A binder for this site on Protein GrpE, from Eubacteriales, faces a problem of mixed chemistry. The surface is largely helical, and its aliphatic and aromatic side chains lie among lysines, amides, hydroxyl groups and glycines. Covering nonpolar atoms releases ordered water, but covering a polar group costs energy unless it finds a new partner. Our minibinder has 73 residues and presents two helices to this surface.

Target sequence: MNEKLKNLKQEQEEAKLPAEQKILVTDSNEWAGTPAAVEEEIEIDPTKKPKPVPKKNRRGGQKVQQELEAAMELAEGNKEKYTRLLSEFDNMRNRNAKENAEMADKGSMETLKKILPVIDNLERAIETVAPEEKNSFEEGVEKIYKQLMDTLEEIGVVPMNAVGKEFDPTFHNAVIHEEDENELENTVVEEMQKGYMYKDYVLRHAMVKVVN

Starting binder sequence: SIERKIEIVIGFINDFEAIIADLEELRDGTDNKYGKSILRSIIRMLKKALSMSKSLLKVLRKELAEAEAAANS

The two are predicted to dock like this:
Amino acid sequence: MNEKLKNLKQEQEEAKLPAEQKILVTDSNEWAGTPAAVEEEIEIDPTKKPKPVPKKNRRGGQKVQQELEAAMELAEGNKEKYTRLLSEFDNMRNRNAKENAEMADKGSMETLKKILPVIDNLERAIETVAPEEKNSFEEGVEKIYKQLMDTLEEIGVVPMNAVGKEFDPTFHNAVIHEEDENELENTVVEEMQKGYMYKDYVLRHAMVKVVN
Amino acid sequence: SIERKIEIVIGFINDFEAIIADLEELRDGTDNKYGKSILRSIIRMLKKALSMSKSLLKVLRKELAEAEAAANS
């Protein structure tokens, strides 16, 4: 028992036990510290068959076969425990990685929110200047704006483009409301301040004008 | 007017400098390695935008000086 289990633990192929302290030691102590399988006394049954003597209790192939079957069952049980532990470890590792990514994403939102007012100002500066002529100011501001928006898109920040869509309080804040009938909120006709998504998160709600 | 455009660009420069300073402080004070990568990218983006804004300011100041020289001749 003890020898085979030790070898099982060490030479067996998959030998990548994560350091489980010894699941196997537990059963070997059910009877005073001797590996469980070895307690069998050597009550010889001479009538049956000649069985082992050299360290062998060969008073019967049956007894040796029973010890072998018990060792194999124990090894199979330990293999099943090891496999389940690996699966549990993988599940925990995957869950921790997902939680870490989500926390990083939420922390990034605070940073990204600080940039949006400057983008709004860049857009306003572009809108104030007529676009028909080549203008150093407009050209310069547009280059800055494009560089920022290209980088934000790579990070995962995209505008909502709310105009023409149905109003949805999850994404939009209605700041101007043109119809006062009993009709429900329905169509966004203008974005007063652009809303942005960061991945699946709302980075900033769109401030919109709606029509009922 | 050129003077108003200069004021607007100075505003962008001040905004970028303030945000960069805040983000550099946050970067130096955090151990969140998943967030550090995006912080570095944002800081790099803002520093490039700051450099472009400073270059634009130089261009606008040259245009102002040329307009003033023409008006005085």
């Amino acid at each position: 028992m003890n020898e085979k289990l030790k070898n099982l633990k060490q030479e067996q192929e998959e030998a990548k036990l994560p350091a489980e302290q010894k699941i196997l030691v537990t059963d070997s102590n059910e009877w005073a510290g001797t590996p469980a399988a070895v307690e069998e006394e050597i009550e010889i049954d001479p009538t049956k068959k000649p069985k082992p003597v050299p360290k062998k209790n060969r008073r019967g192939g049956q007894k040796v076969q029973q010890e072998l079957e018990a060792a194999m069952e124990l090894a199979e049980g330990n293999k099943e425990k090891y496999t389940r532990l690996l699966s549990e470890f993988d599940n925990m590792r995957n869950r921790n990685a997902k939680e870490n990514a989500e926390m990083a994403d939420k922390g990034s939102m605070e940073t990204l929110k600080k940039i949006l007012p400057v983008i709004d100002n860049l857009e306003r500066a572009i809108e104030t200047v007529a676009p028909e002529e080549k203008n150093s100011f407009e050209e310069g501001v547009e280059k800055i704006y494009k560089q920022l928006m290209d980088t934000l898109e790579e990070i995962g920040v995209v505008p909502m483009n709310a105009v023409g869509k149905e109003f949805d309080p999850t994404f939009h804040n209605a700041v101007i409301h043109e119809e006062d009938e009993n009709e429900l909120e329905n169509t966004v006709v203008e974005e007063m301040q652009k809303g942005y998504m960061y991945k699946d998160y709302v980075l900033r709600h769109a401030m919109v004008k709606v029509v009922n | 007017s050129i003077e108003r455009k200069i004021e607007i660009v100075i505003g962008f420069i001040n905004d970028f400098e303030a945000i960069i300073a805040d983000l550099e402080e946050l970067r130096d004070g955090t151990d969140n390695k998943y967030g550090k990568s995006i912080l570095r990218s944002i800081i790099r983006m803002l520093k490039k935008a700051l450099s472009m804004s400073k270059s634009l300011l130089k261009v606008l100041r040259k245009e102002l000086a040329e307009a003033e020289a023409a008006a005085n001749s």

All structures and outcomes here come from computation, with no measured affinities behind them. Each round makes substitutions in the best binder so far, called the template, and is judged against it.

## Round 1: positions 16 and 48

We begin with F16V+K48S. On the binder's first helix, F16 lies against the target's V118, I144 and L148. On the second, K48 rests on target Q147.

The pair is predicted to destabilize the complex strongly, and the starting design remains the template. No reliable bound arrangement emerges, so there are no new contacts to inspect. Valine probably cannot fill the space that a phenyl ring occupies among these nonpolar residues, although the shortening at position 48 may contribute too.

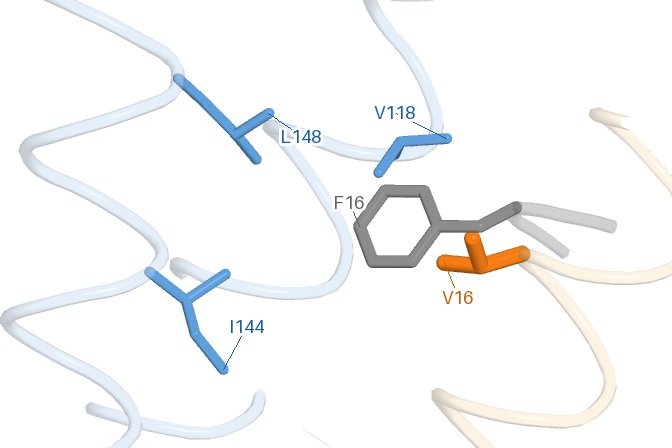
F16V beside target V118, I144 and L148, with the old side chain in gray, the new one in orange and the target's residues in blue. Throughout, dashed lines are the polar contacts of just the one model drawn; the text counts only contacts that most of the models share.

## Round 2: position 5

K5Y exchanges a flexible, charged side chain for an aromatic one near the start of the first helix. The lysine lies against target F137.

A large destabilization is predicted, and the template stands. The variant cannot be placed on the target with confidence. Tyrosine is a chemically reasonable neighbour for phenylalanine, and the contacts do not explain this result.

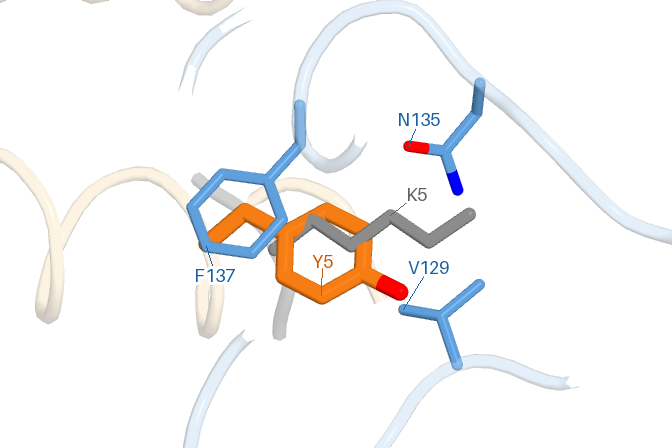
K5Y with target V129, N135 and F137.

## Round 3: positions 8 and 19

I8Y+I19Q replaces two isoleucines in the first helix. I8 touches target F137, while I19 only grazes target K114 and V118.

Together they are predicted to destabilize the complex severely, so neither is kept. Again there is no trustworthy pose. Tyrosine may be too bulky at position 8, or glutamine may bring an unpartnered amide next to nonpolar surface. This round cannot separate the two possibilities.

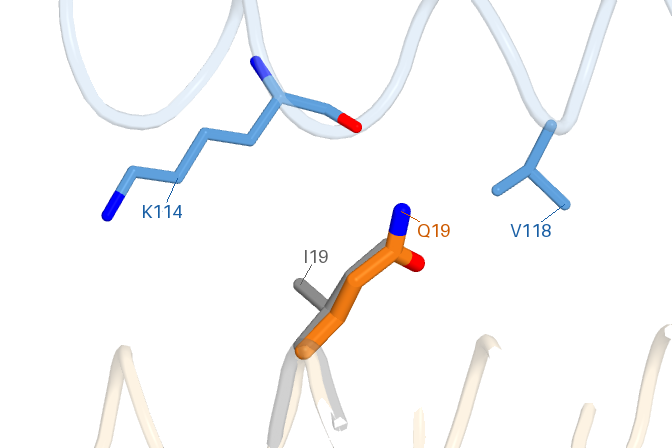
I19Q, laid onto the template's pose, with target K114 and V118.

## Round 4: position 19

I19L changes the shape of a side chain while preserving its size and nonpolar character. The isoleucine makes only glancing contact with target K114 and V118.

This substitution is predicted to stabilize the complex, and it enters the template. L19 now sits against target K114 and I115. Leucine branches one carbon farther from the backbone, which plausibly lets its methyl groups reach the isoleucine and the hydrocarbon stem of the lysine. Its greater preference for helices may also help.

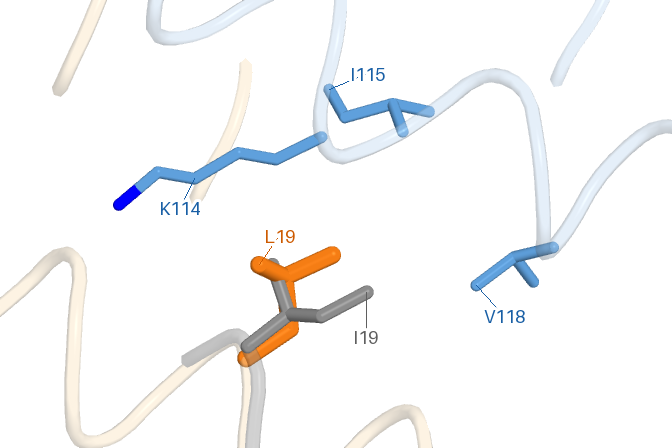
I19L with target K114, I115 and V118.

## Round 5: positions 5 and 34

K5Y+Y34F alters both ends of the interface. K5 contacts target F137, and Y34, early in the second helix, contacts target A104.

The prediction is a more stable complex, and both substitutions are carried forward. Y5 lies against target V129 and F137 and forms a hydrogen bond with N135. F34, lacking the hydroxyl, meets target M103 and A104.

Both rings appear to have suitable neighbours, but neither can take the credit alone. Recall that K5Y was strongly unfavorable in round 2. It now comes with L19 and F34, so its effect seems to depend on the surrounding sequence.

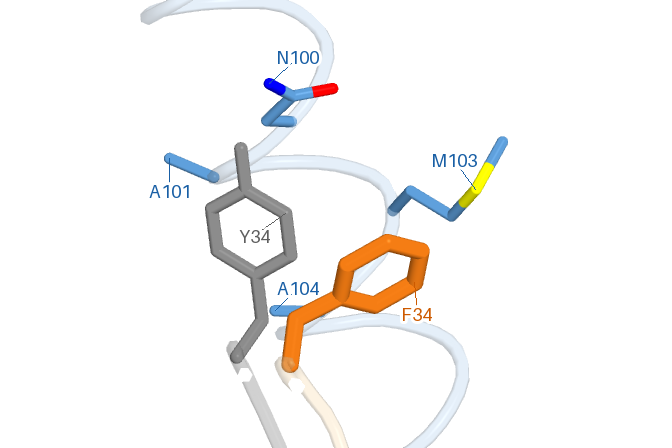
Y34F with target N100, A101, M103 and A104.

## Round 6: positions 42 and 45

I42K+M45K puts two positive charges on the second helix. I42 nestles against target T111, L112 and I115, and M45 against target L148, T151 and L152.

The complex is predicted to be greatly destabilized, and the template is retained. No dependable binding pose is found. The likely cost is desolvation: a lysine pressed into this mostly nonpolar patch must give up water with little compensation. Either substitution, or both, could be responsible.

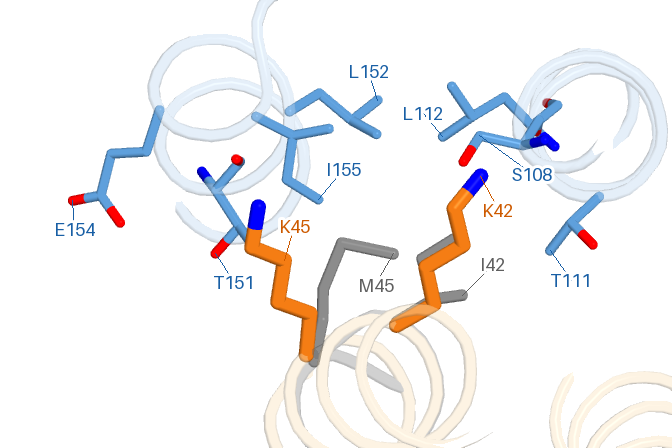
I42K+M45K, laid onto the template's pose, with target residues including T111, L112, T151 and L152.

## Round 7: positions 34, 39 and 48

F34W+L39P+K48E makes three changes in the second helix. Beforehand, F34 touches target M103 and A104, L39 touches target T111, and K48 touches target Q147.

Predicted stability is essentially unchanged, and the template stays. W34 reaches target G107, P39 has no consistent contact, and E48 hydrogen-bonds to target Q147. Binder L19 also shifts from target I115 toward K114. An amide can partner either charge, which may explain the tolerance at position 48. Proline usually disturbs a helix, so the neutral total could conceal offsetting effects.

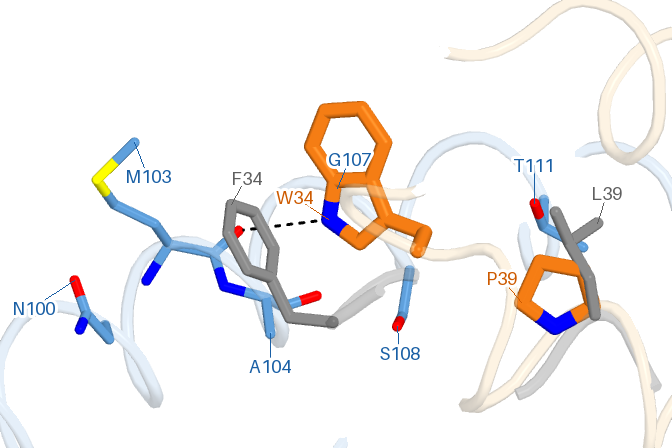
F34W+L39P with target residues including M103, A104, G107 and T111.

## Round 8: position 45

M45Y is made on its own. The methionine it replaces fits against target L148, T151 and L152.

Here the model predicts a sharp destabilization, with no credible bound pose, and M45 stays. Methionine can bend to fit between neighbours, whereas tyrosine is broad, rigid and polar at its tip. Taken with round 6, this suggests that the position needs a nonpolar side chain of adaptable shape.

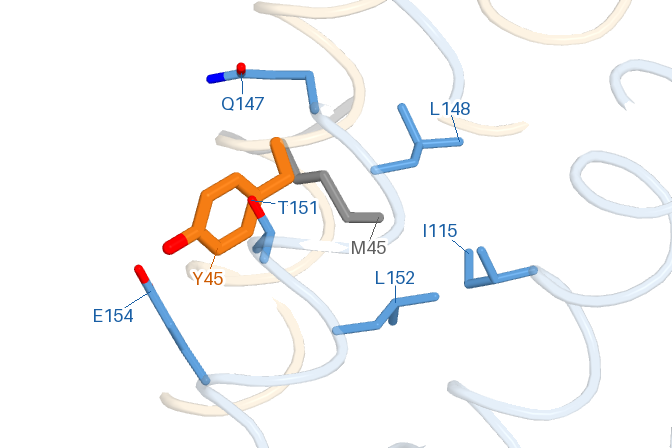
M45Y, laid onto the template's pose, with target residues including L148, T151 and L152.

## Round 9: positions 23, 35 and 38

Next comes L23N+G35Y+I38T. L23, in the first helix, rests on target T111. In the second helix, G35 has no lasting contact and I38 touches target S108.

The combination is predicted to stabilize the complex and becomes the template. N23 hydrogen-bonds to target T111, Y35 spreads across target A104, G107 and S108, and T38 just brushes target S108, I155 and Y198.

Other contacts adjust as well. Binder D15 gains contact with target V118 and L19 with K114, while N32 forms a hydrogen bond to the backbone of target N100. Binder F34 leaves target A104, and I42 leaves I115.

Small target residues leave a flat surface that a ring can cover, and threonine offers asparagine a polar partner. Both are plausible sources of the gain, but no substitution is isolated.

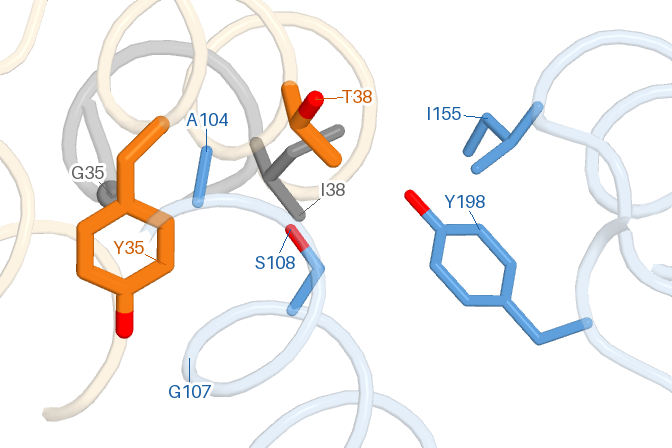
G35Y+I38T with target A104, G107, S108, I155 and Y198.

## Round 10: position 9

V9L lengthens a first-helix side chain that lies against target F137.

No appreciable change in stability is predicted, so valine is kept. L9 only skims F137. Binder L60 picks up target S136, while binder F12 loses target V141. The added carbon seems to redistribute the packing without improving it.

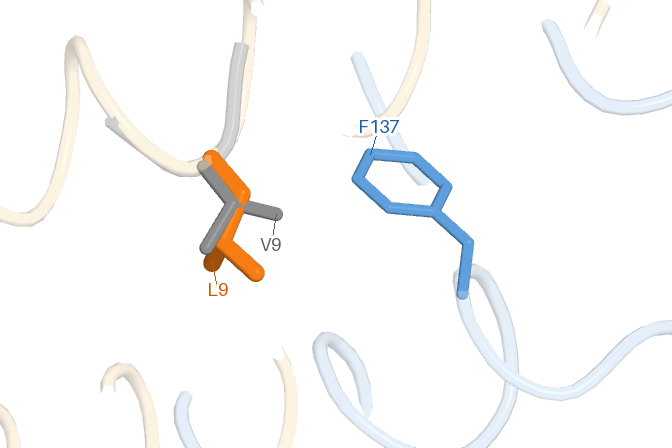
V9L with target F137.

## Round 11: positions 8 and 63

I8L+E63A involves two neighbouring target residues. Binder I8 contacts F137, and E63, late in the second helix, hydrogen-bonds to S136.

The variant is predicted to be about as stable as the template, which is left alone. L8 maintains the contact with F137, but A63 makes no regular contact. The lost hydrogen bond may be worth little because water can replace it at the edge of an interface.

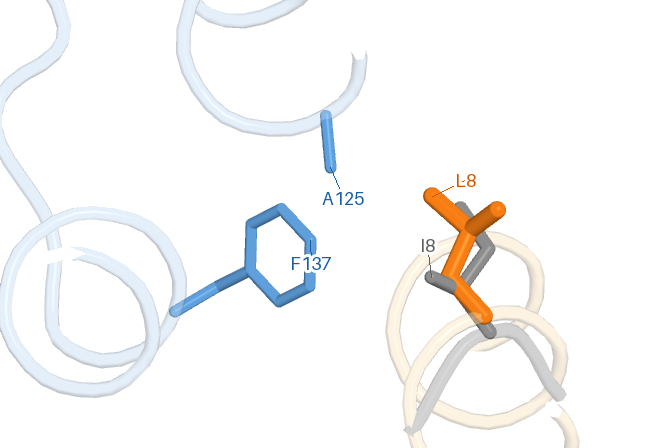
I8L with target A125 and F137.

## Round 12: position 63

E63N shortens and neutralizes the side chain that hydrogen-bonds to target S136.

The predicted effect is negligible, and E63 remains. Asparagine makes only marginal contact with the serine. Because this substitution stands alone, it gives cleaner evidence that the hydrogen bond contributes little.

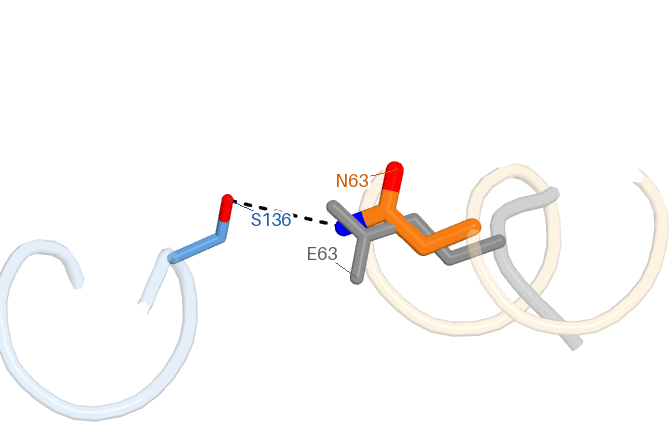
E63N with target S136.

## Round 13: positions 32, 56 and 63

N32H+L56Y+E63A spans the loop and the second helix. N32, in the loop, touches target N100 and hydrogen-bonds to its backbone. L56 lies over target G140, and E63 bonds to target S136.

These substitutions are predicted to destabilize the complex substantially and are discarded. H32 keeps the backbone bond and touches target A104, while A63 loses its partner. Y56 covers target S136, F137 and G140, hydrogen-bonding to the backbone of the first two.

Meanwhile, binder Y5 trades its bond with target N135 for one with E133, V9 loses target F137, and F12 loses target V141. Since E63A was tolerated in round 11 and H32 preserves its bond, L56Y is the leading suspect. Its ring may displace the first helix, in which case new hydrogen bonds come at the expense of existing packing.

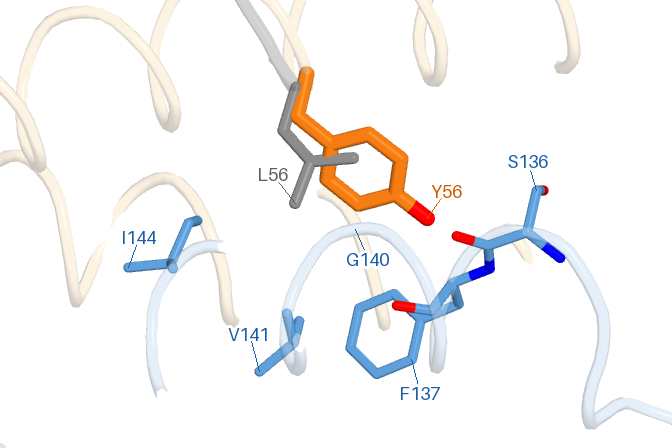
L56Y with target S136, F137, G140, V141 and I144.

## Round 14: position 26

L26N places an amide in the first helix, where leucine scarcely reaches target T111.

The complex is predicted to be neither stabilized nor destabilized, and L26 is retained. N26 is just as peripheral. This position probably lies too far out for its polarity to matter much.

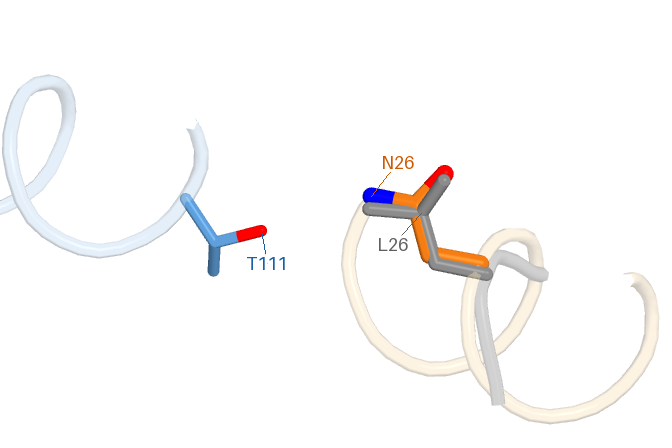
L26N with target T111.

## Round 15: positions 32, 34 and 60

In N32H+F34M+L60Q, the outgoing N32 and F34 both touch target N100, with N32 also bonding to its backbone. L60, in the second helix, touches target F137.

Predicted stability holds level, and the template does not change. H32 keeps the backbone bond, adds another to the N100 side chain and contacts target A104. M34 meets target A101. Q60 still touches F137 and hydrogen-bonds to target S136. The extra bonds may merely replace bonds to water. Tolerance of H32 here also strengthens the suspicion of L56Y in round 13.

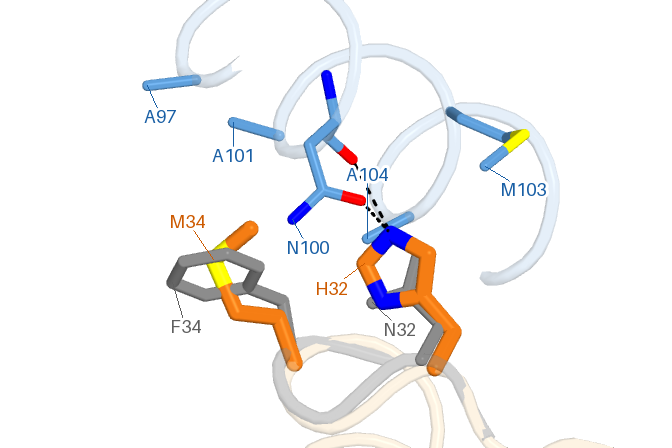
N32H+F34M with target A97, N100, A101, M103 and A104.

## Round 16: positions 34 and 63

F34V+E63P replaces the ring that contacts target N100 and the carboxylate that bonds to target S136.

Once again the prediction shows little difference, and neither substitution is adopted. V34 touches target A104, P63 makes no persistent contact, and binder L46 gains target I115. With Y35 covering the nearby surface, a ring at position 34 appears dispensable. Proline may be tolerated because position 63 lies late in its helix.

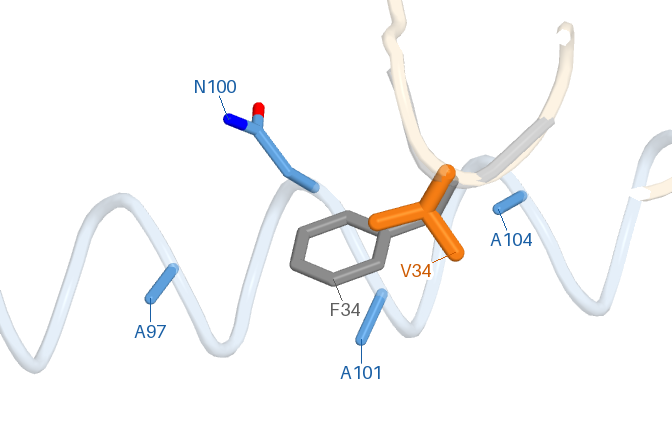
F34V with target A97, N100, A101 and A104.

## Round 17: position 60

L60M swaps a branched nonpolar side chain for an unbranched one. The leucine lies against target F137.

Stability is predicted to stay much the same, so L60 is kept. M60 preserves the contact, although binder Y5 loses its hydrogen bond to target N135. Leucine, methionine and glutamine all reach F137, suggesting a loose requirement here.

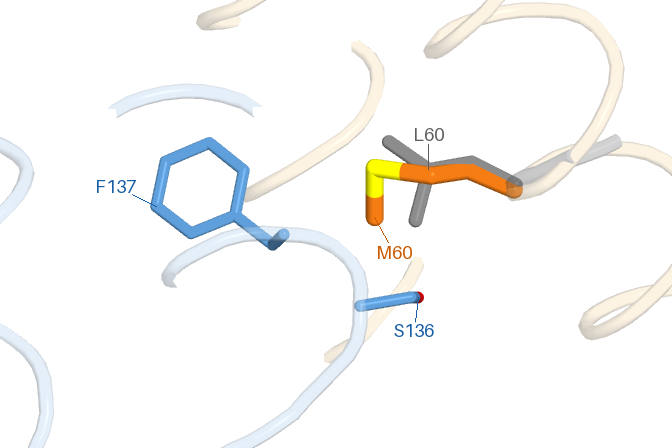
L60M with target S136 and F137.

## What the target asks of a binder

The best design is the template from round 9, carrying K5Y+I19L+L23N+Y34F+G35Y+I38T. It has a confidently modelled interface and is predicted to form a far more stable complex than the starting design.

Final binder sequence: SIERYIEIVIGFINDFEALIADNEELRDGTDNKFYKSTLRSIIRMLKKALSMSKSLLKVLRKELAEAEAAANS

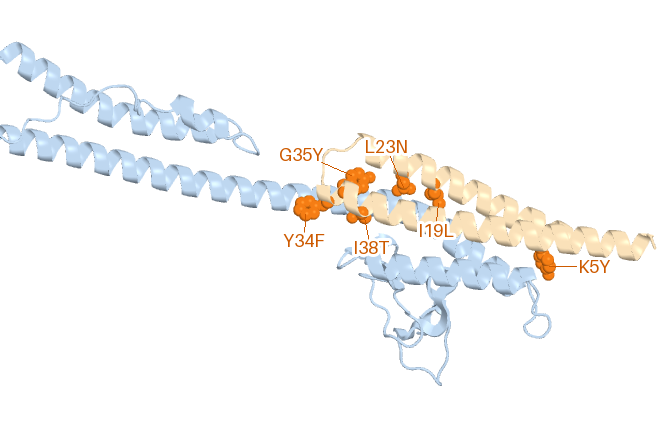
The whole final complex, with the target in pale blue, the binder in pale orange and the side chains that differ from the start as orange spheres.

The predictions favor a closely fitted nonpolar centre. Binder F16 covers target V118, I144 and L148, L19 meets K114 and I115, I42 meets L112, and M45 fits against L148, T151 and L152. The evidence is most direct for leucine at 19 and methionine over tyrosine at 45. Binder F12, A49 and M52 extend this surface, but their preferences are untested.

At one end, the favored design surrounds target F137 with Y5 and aliphatic side chains at 8, 9 and 60, with L56 nearby over target G140. At the other, it lays Y35 across target A104, G107 and S108 and pairs N23 with target T111. The support for Y5, N23 and Y35 comes only from combined substitutions. Binder positions 26, 32, 34, 60 and 63 accept some variety, and extra hydrogen bonds at the margins bring no clear predicted gain.

The predictions argue against tyrosine at 45 and, less directly, against charges at 42 and 45, a smaller side chain at 16, glutamine at 19, and bulky rings at 8 or 56. They favor a binder that preserves the fit of its central nonpolar side chains and extends its coverage where the target leaves room.